# Fitting a nanobody to an archaeal TusA family sulfurtransferase

Our target is a TusA family sulfurtransferase from Archaea: MKEHNDELDCSGMNCPLPILKTKMKIDTMDNGDVLRVIATDPGACNDMPAWTSRVGHELVESCEEGDKFVFYIRKGE

Our starting binder is this nanobody: QLQLVESGGGLVQAGGSMRLSCAASRNDDIDLMGWHRQAPGKQRELVAKIFRENTRYADSVKGRFTISRDNTKNTVYLQMNSLKVEDTAVYYCAAREKDGTELYWGQGTQVTVSS

Folding the sequences together gives this model.
């Protein structure tokens, strides 16, 4: 498990809910914190990289853990 | 309602050490614990926080302060070494329940570092 400062479980959620919840969670975090996001909707594999790049966060890593997709996102300024 | 009780503050000479403790009032799942501080006339700032085994420190305290947690007691500690006058502040414990969005805050404990 990669280092992270917070976690958000979006299992069972469909687009666009994982992105919306990720945005809300990151707004509560400190700059430079890493959020571990768990999703089950395959659409998140395209949406998460696109969203993080557009809003200025860093997608540090994405991976699959069993039947789930996991994203590590560092909060940008 | 989650309540946090800080202890361990007081007066210490520069170069000295001090350990703060913060105990949570419940055995509920608490996923994030940490310490913030506020010096007179300044904004409250993060000092250190811990989520699971992952820690974050303010740049000003790295290498001098260590945060640790005893999950069996729902207690977080801040070991402060090589204290400086600029570390003088009220130190607040902060915690968040699993799946929560809001931080709970203690009442604060004064740390005064004299030269």
């Amino acid at each position: 498990m990669k280092e992270h400062n917070d976690e958000l479980d979006c299992s069972g959620m469909n687009c666009p809910l994982p992105i919306l919840k990720t945005k809300m969670k990151i707004d509560t975090m400190d700059n430079g914190d890493v959020l571990r996001v768990i999703a089950t909707d395959p659409g998140a594999c395209n949406d998460m990289p696109a969203w993080t790049s557009r809003v200025g966060h860093e997608l540090v890593e994405s991976c699959e853990e069993g039947d789930k997709f996991v994203f590590y996102i560092r909060k940008g300024e | 309602q989650l309540q946090l009780v800080e202890s361990g503050g007081g007066l210490v000479q520069a170069g000295g050490s001090m350990r703060l403790s913060c105990a949570a009032s419940r055995n509920d799942d608490i996923d994030l614990m940490g310490w913030h501080r506020q010096a007179p006339g300044k904004q409250r700032e993060l000092v250190a926080k811990i989520f699971r085994e992952n820690t974050r420190y303010a740049d000003s305290v790295k290498g001098r302060f260590t945060i640790s947690r005893d999950n069996t007691k729902n207690t977080v500690y801040l070991q402060m070494n090589s204290l400086k006058v600029e570390d003088t502040a009220v130190y607040y414990c902060a915690a968040r329940e699993k799946d929560g969005t809001e931080l709970y805050w203690g009442q604060g404990t004064q740390v005064t570092v004299s030269s």

Let's look at the site. It takes in the target's N-terminal stretch, M1 to L8, a helix bearing K21, M24, K25 and T28, and the loop and strand that follow, with D30, D33 and R36. The nanobody's CDR2 loop lies along the N-terminal stretch and reaches over to target D30 and D33, while CDR1 and CDR3 both approach target D6. Residues are numbered sequentially along each chain, with no antibody scheme.

Every structure and binding effect here is predicted by computation, and none is measured in a laboratory. We compare each variant with the template, meaning the best design so far.

## CDR1 and CDR3 around the target's first strand

We begin with D99N, in CDR3, where the aspartate has no lasting contact with the target. Predicted affinity is essentially unchanged. The asparagine finds no partner either, which probably explains why removing the charge matters so little. We keep the starting design.

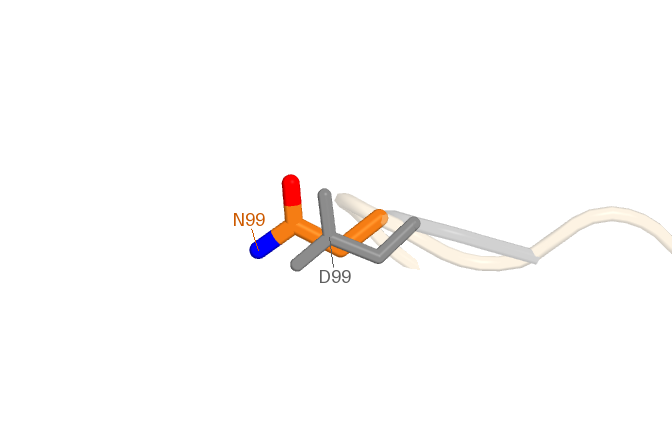
D99N, with the old side chain gray and the new one orange; target residues, blue in these close-ups, are too distant to appear here. Throughout, dashed lines are the polar contacts of just the one model drawn; a bond that most other predictions lack is treated as absent in the text.

Next is L32S, in CDR1, where the leucine only grazes target N5. Predicted affinity increases, and this variant becomes the template. The serine hydrogen-bonds to target D6, and a small hydroxyl plausibly suits that acidic neighbor better than a bulky hydrocarbon does. The binder also seems to settle differently, since its framework residues H36 and L46 now reach target D30.

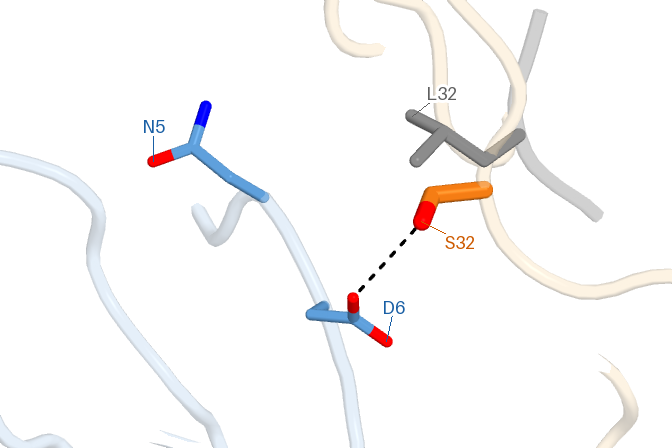
L32S beside target N5 and D6.

Now consider S32D+D99K. Binder S32 has its bond to target D6, and in this template binder D99 rests against target D9 and bonds to its backbone. Predicted affinity decreases sharply, and the complex cannot be modelled reliably. An aspartate beside target D6 could well be repelled, although the lysine may share the blame.

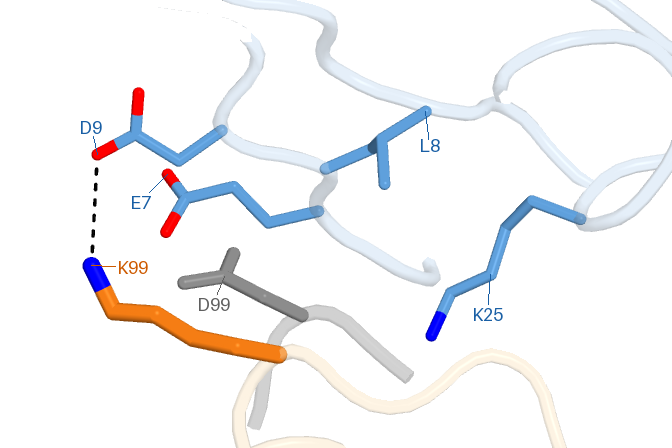
D99K with target E7, L8, D9 and K25.

## The CDR2 contacts and the target helix

K49D+F51L changes two CDR2 residues. K49 forms salt bridges with target D30 and D33, and F51 lies across target H4 through E7. The result is a large decrease in predicted affinity, with no dependable binding arrangement. Putting a negative charge opposite two aspartates is a likely cause, but we cannot separate that from losing the aromatic ring.

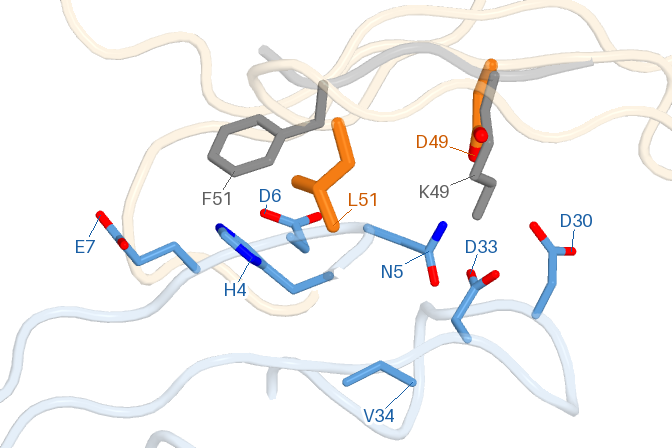
K49D+F51L laid onto the template's pose, with target H4 through E7, D30, D33 and V34.

Over in CDR3, we have R96Q+T101V. R96 pairs with target D6 and bonds to T28, while lying against the like-charged K25. T101 touches target M24 and K25, and its backbone bonds to T28. Predicted affinity holds about level, so the template stays. Q96 hydrogen-bonds to target K25 and T28, and V101 touches target K21, M24 and K25. Perhaps relief from repulsion offsets the lost salt bridge.

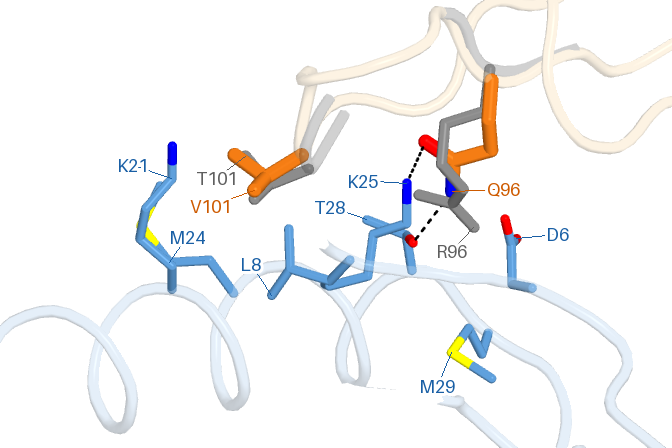
R96Q+T101V among target D6, K21, M24, K25 and T28.

In F51Y+R96K, the ring over target H4 through E7 gains a hydroxyl, and the arginine that meets target D6, K25 and T28 becomes lysine. Predicted affinity decreases steeply. Yet Y51 covers the same residues, and K96 keeps the salt bridge and the bond to target T28. Elsewhere, binder S32 and T101 lose their hydrogen bonds to target D6 and T28, respectively. That suggests a shifted fit, which either replacement could cause.

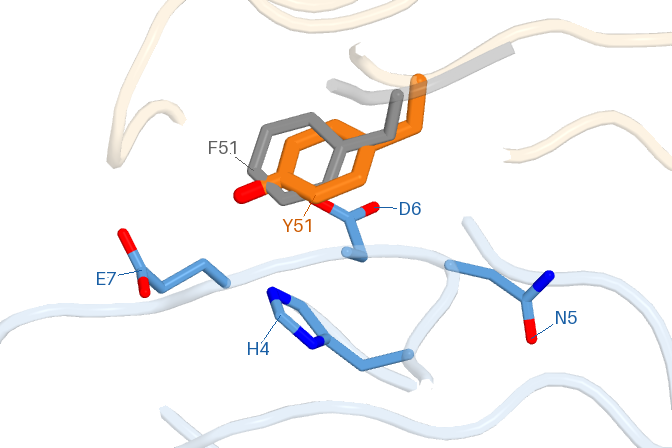
F51Y against target H4, N5, D6 and E7.

What about T101F? The threonine sits against target M24 and K25 on the helix. There is no appreciable change in predicted affinity, and the template is retained. The ring reaches further, adding target L8 and K21, while binder D99 loses its packing against target D9. A broader contact at one position evidently need not improve the whole.

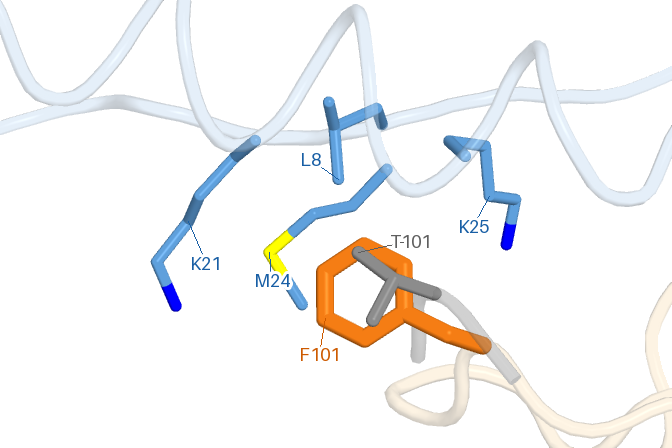
T101F with target L8, K21, M24 and K25.

F51H changes only the ring that spans target H4 through E7. Here predicted affinity decreases greatly, and the nanobody has no well-defined placement. Histidine is smaller and more polar than phenylalanine, so this stretch seems to favor a broad, nonpolar face. That reading also fits the losses in the variants carrying leucine or tyrosine here.

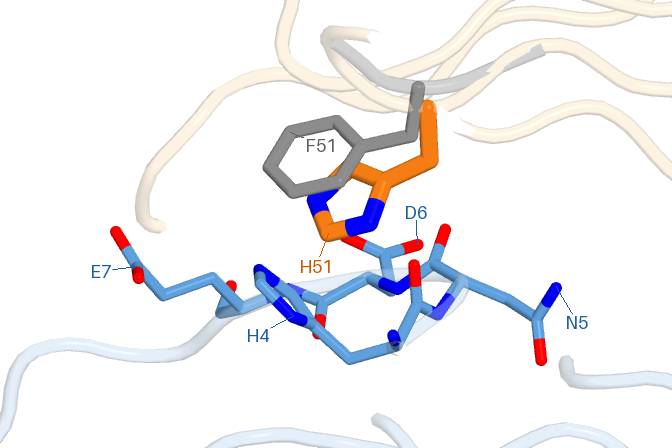
F51H laid onto the template's pose, beside target H4 through E7.

With E102P, we replace a CDR3 glutamate that makes no consistent target contact. Predicted affinity stays about where it is, and so does the template. Proline makes no contact either, and although binder T101 loses its packing against target K25, the loop appears to tolerate the stiffer residue.

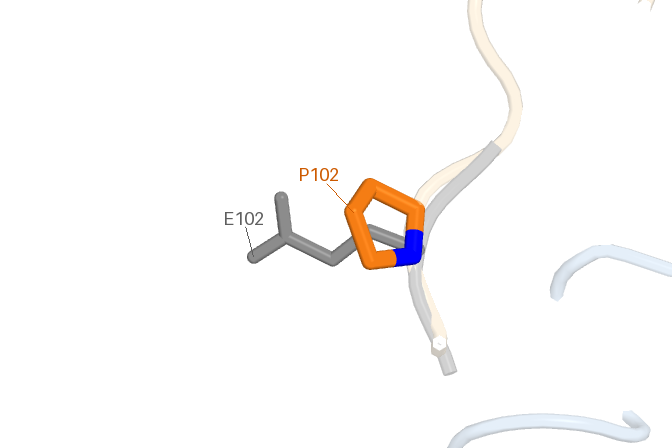
E102P, with no target residue near enough to draw.

Take R52K+D99W next. R52 bonds to target H4 and forms a salt bridge with E7, close to the target's positive R36. D99 bonds to the backbone of target D9. We see a large decrease in predicted affinity. K52 keeps the same partners, but W99 has no stable contact, and binder G100 loses its backbone bond to target K25. The bulky tryptophan may displace CDR3, though a cost from the lysine cannot be excluded.

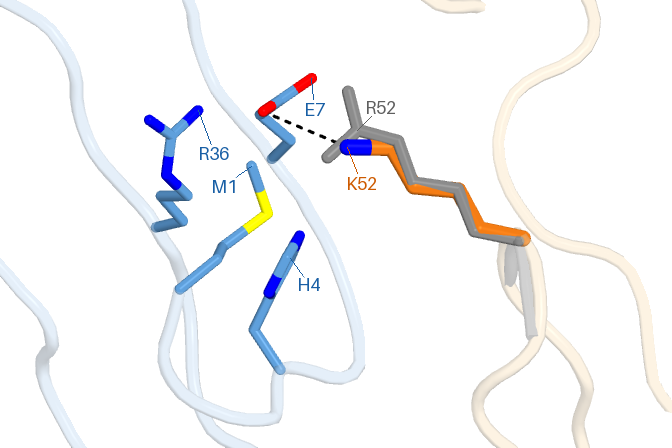
R52K with target M1, H4, E7 and R36.

## The target's N-terminus and the helix face

N54R+T101V involves both regions. N54, in CDR2, lies against target E3 and H4 and bonds to the H4 backbone, while T101 meets target M24 and K25. Predicted affinity is much the same, and neither replacement is kept. R54 bonds to target H4 but gives up E3, and V101 preserves the threonine's contacts. Binder S32 and R52 each lose a hydrogen bond, so the contacts don't readily explain the even result.

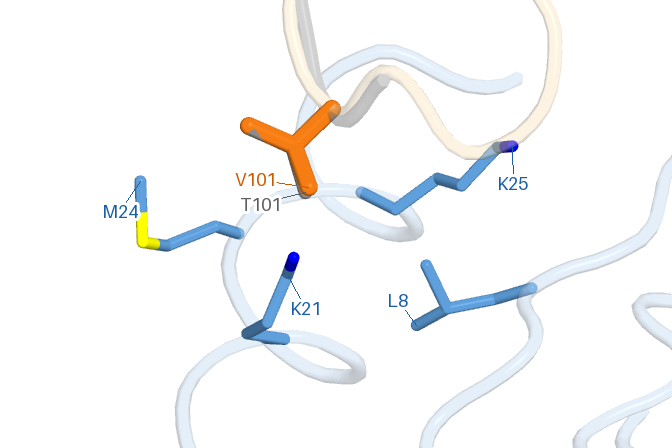
T101V, from the paired variant, with target L8, K21, M24 and K25.

Then comes T101V alone, at that same contact with target M24 and K25. Predicted affinity shows no real change, leaving the template in place. Valine packs in the same way and keeps the backbone bond to target T28, so the threonine hydroxyl seems dispensable.

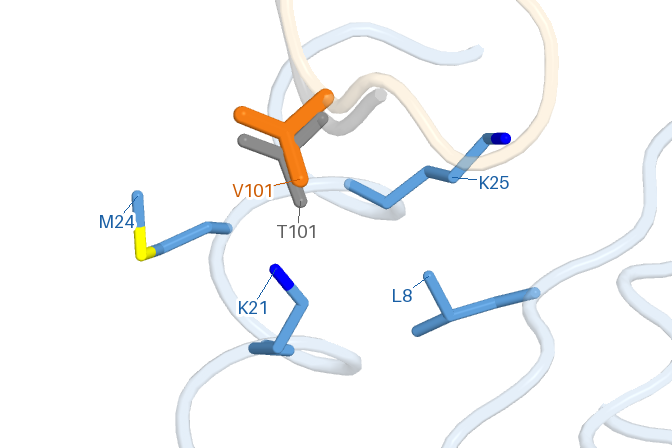
T101V alone, with target L8, K21, M24 and K25.

N54Y+T101F puts rings at both positions, replacing the asparagine beside target E3 and H4 and the threonine on the helix. Predicted affinity increases, and we carry both replacements forward. Y54 lies along target K2, E3 and H4 and hydrogen-bonds to the M1 backbone. F101 covers target L8, K21, M24 and K25. Since T101F alone makes little difference, the gain probably comes from the tyrosine's longer reach along the N-terminus, either by itself or together with F101.

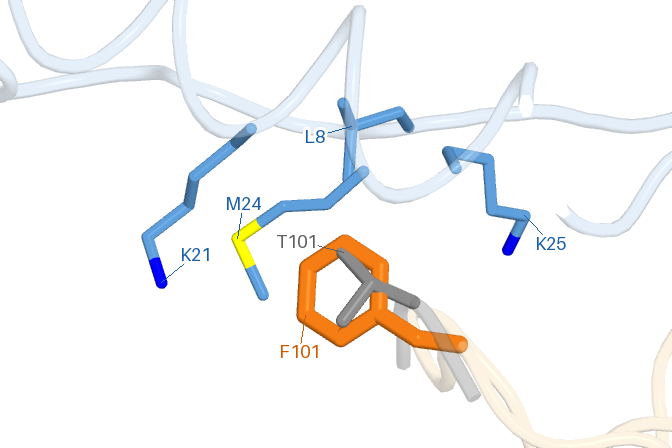
T101F, as part of N54Y+T101F, with target L8, K21, M24 and K25.

On this template, R52Y replaces the arginine that bonds to target H4 and pairs with E7. Predicted affinity decreases sharply, and no convincing complex emerges. Tyrosine cannot form the salt bridge, which apparently matters more than any repulsion between the arginine and target R36.

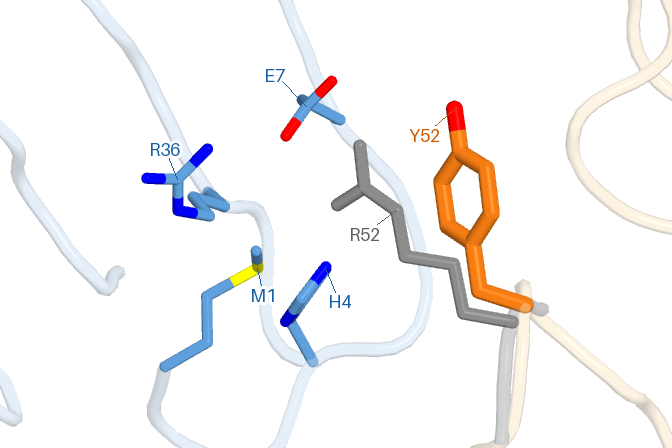
R52Y laid onto the template's pose, near target M1, H4, E7 and R36.

R52L+G100D changes that same arginine along with a CDR3 glycine whose backbone bonds to target K25. The decrease in predicted affinity is large, and the binding geometry is uncertain. Leucine offers target E7 no charge, and aspartate may restrict a backbone that needs glycine's freedom. Either or both could be responsible.

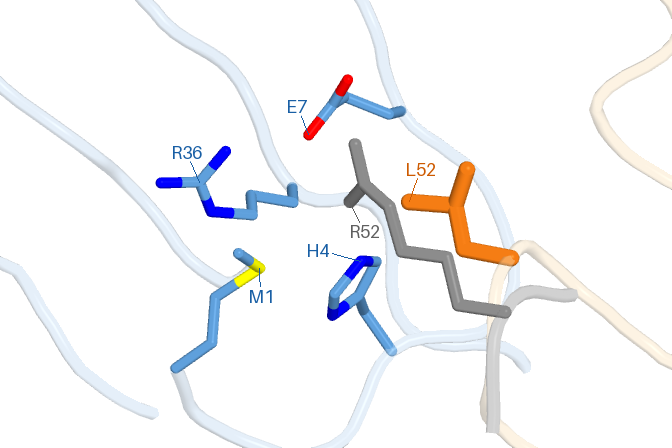
R52L laid onto the template's pose, with target M1, H4, E7 and R36.

In R52P+Y54G, the residues replaced are the partner of target H4 and E7 and the ring along target M1 through H4. Predicted affinity decreases heavily, with no trustworthy placement to inspect. Both side chains' interactions are presumably lost, and proline and glycine may also reshape CDR2.

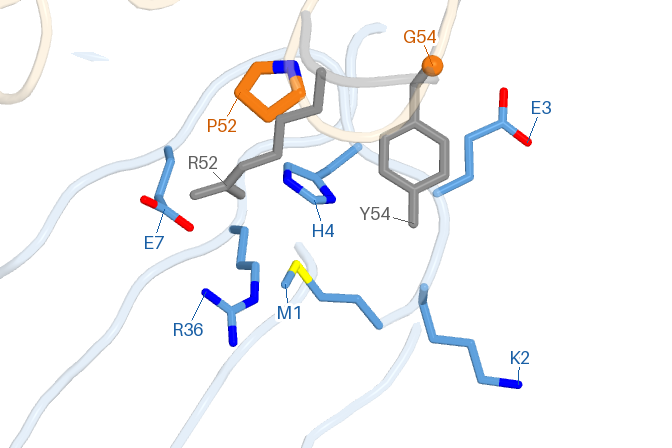
R52P+Y54G laid onto the template's pose, with target M1 through H4, E7 and R36.

## The acidic strand and its flanks

Now we turn to D31N+L103A. Binder D31, in CDR1, only brushes target E7, and L103, in CDR3, makes glancing contact with target T28. Predicted affinity increases, making this the template. Binder N31 hydrogen-bonds to target D6 and the E7 backbone, while A103 has no lasting contact. Binder R52 also reaches target M1, and binder E97 gains a backbone bond to target K25. Swapping an acid for a neutral hydrogen-bond donor beside an acidic strand is an appealing explanation, but neither replacement is tested alone.

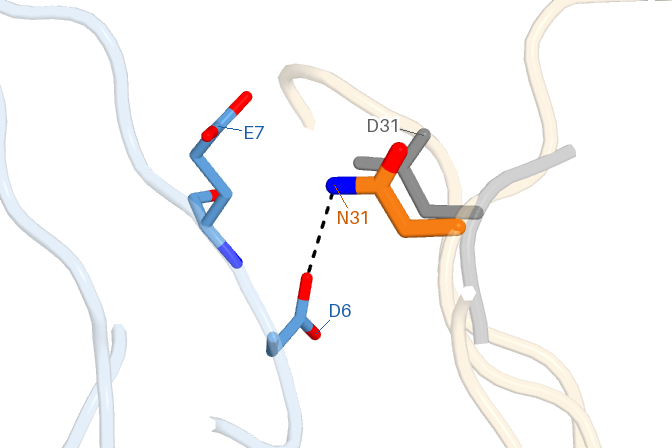
D31N beside target D6 and E7.

R52Y+Y54P takes us back to CDR2, where R52 now meets target M1, H4 and E7, and Y54 runs along target M1 through H4. Predicted affinity decreases by a wide margin, and the nanobody cannot be placed with confidence. R52Y alone has a similar effect on the previous template, so it may suffice here, with proline possibly adding strain.

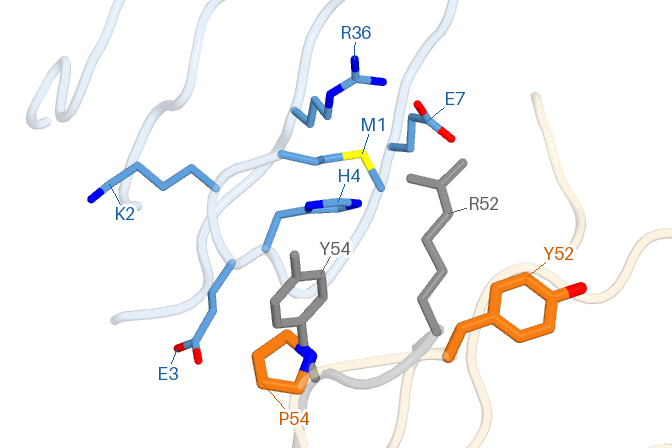
R52Y+Y54P with target M1 through H4, E7 and R36.

In F101V+E102P, the old phenylalanine covers target K21, M24 and K25, and the glutamate just skims target T28. Predicted affinity is about unchanged, so we keep the template. V101 retains target M24 and the backbone bond to T28, and P102 has no steady partner. Binder R96 loses its salbridge to target D6 but touches M29, while binder D99 bonds to the backbone of target D9. These exchanges may roughly cancel.

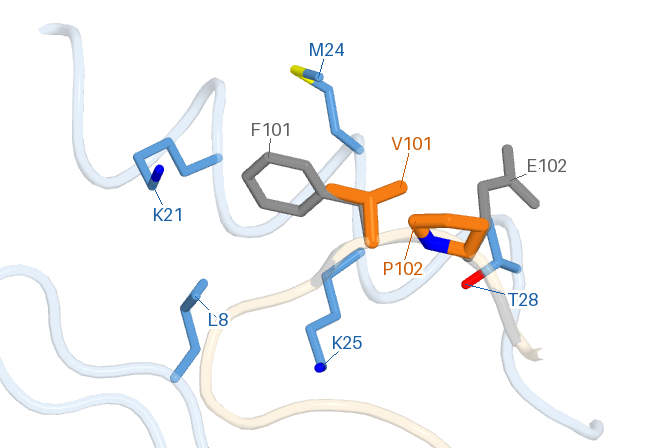
F101V+E102P with target L8, K21, M24, K25 and T28.

## The interface as a whole

The best design overall carries D31N+L32S+N54Y+T101F+L103A. Its interface is modelled with confidence, and its predicted affinity is far above that of the start.

Here is its sequence: QLQLVESGGGLVQAGGSMRLSCAASRNDDINSMGWHRQAPGKQRELVAKIFREYTRYADSVKGRFTISRDNTKNTVYLQMNSLKVEDTAVYYCAAREKDGFEAYWGQGTQVTVSS

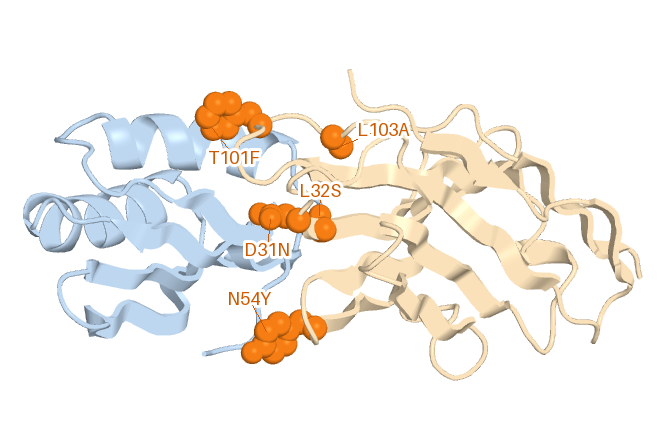
The whole final complex, with the target pale blue, the binder pale orange and the side chains that differ from the start as orange spheres.

So what does this target want from a binder? The predictions favor positive side chains facing its acids: binder K49 at target D30 and D33, R56 at target D33, and R52 at target E7. They also favor rings along its N-terminal stretch, phenylalanine at binder position 51 and tyrosine at 54. Near target D6, they favor small, neutral, polar residues, asparagine at 31 and serine at 32, although the serine's hydrogen bond is not among the final contacts.

At the target helix, the binder makes backbone bonds through E97, G100 and F101, and the predictions allow more freedom in side chains. Position 101 accepts threonine, valine or phenylalanine, and 102 accepts proline. What they argue against most directly is histidine at 51 or tyrosine in place of R52. The paired variants add more tentative warnings: avoid acids at 32 and 49, avoid proline or glycine at the CDR2 contacts, and be cautious about adding bulk at 99 and 100.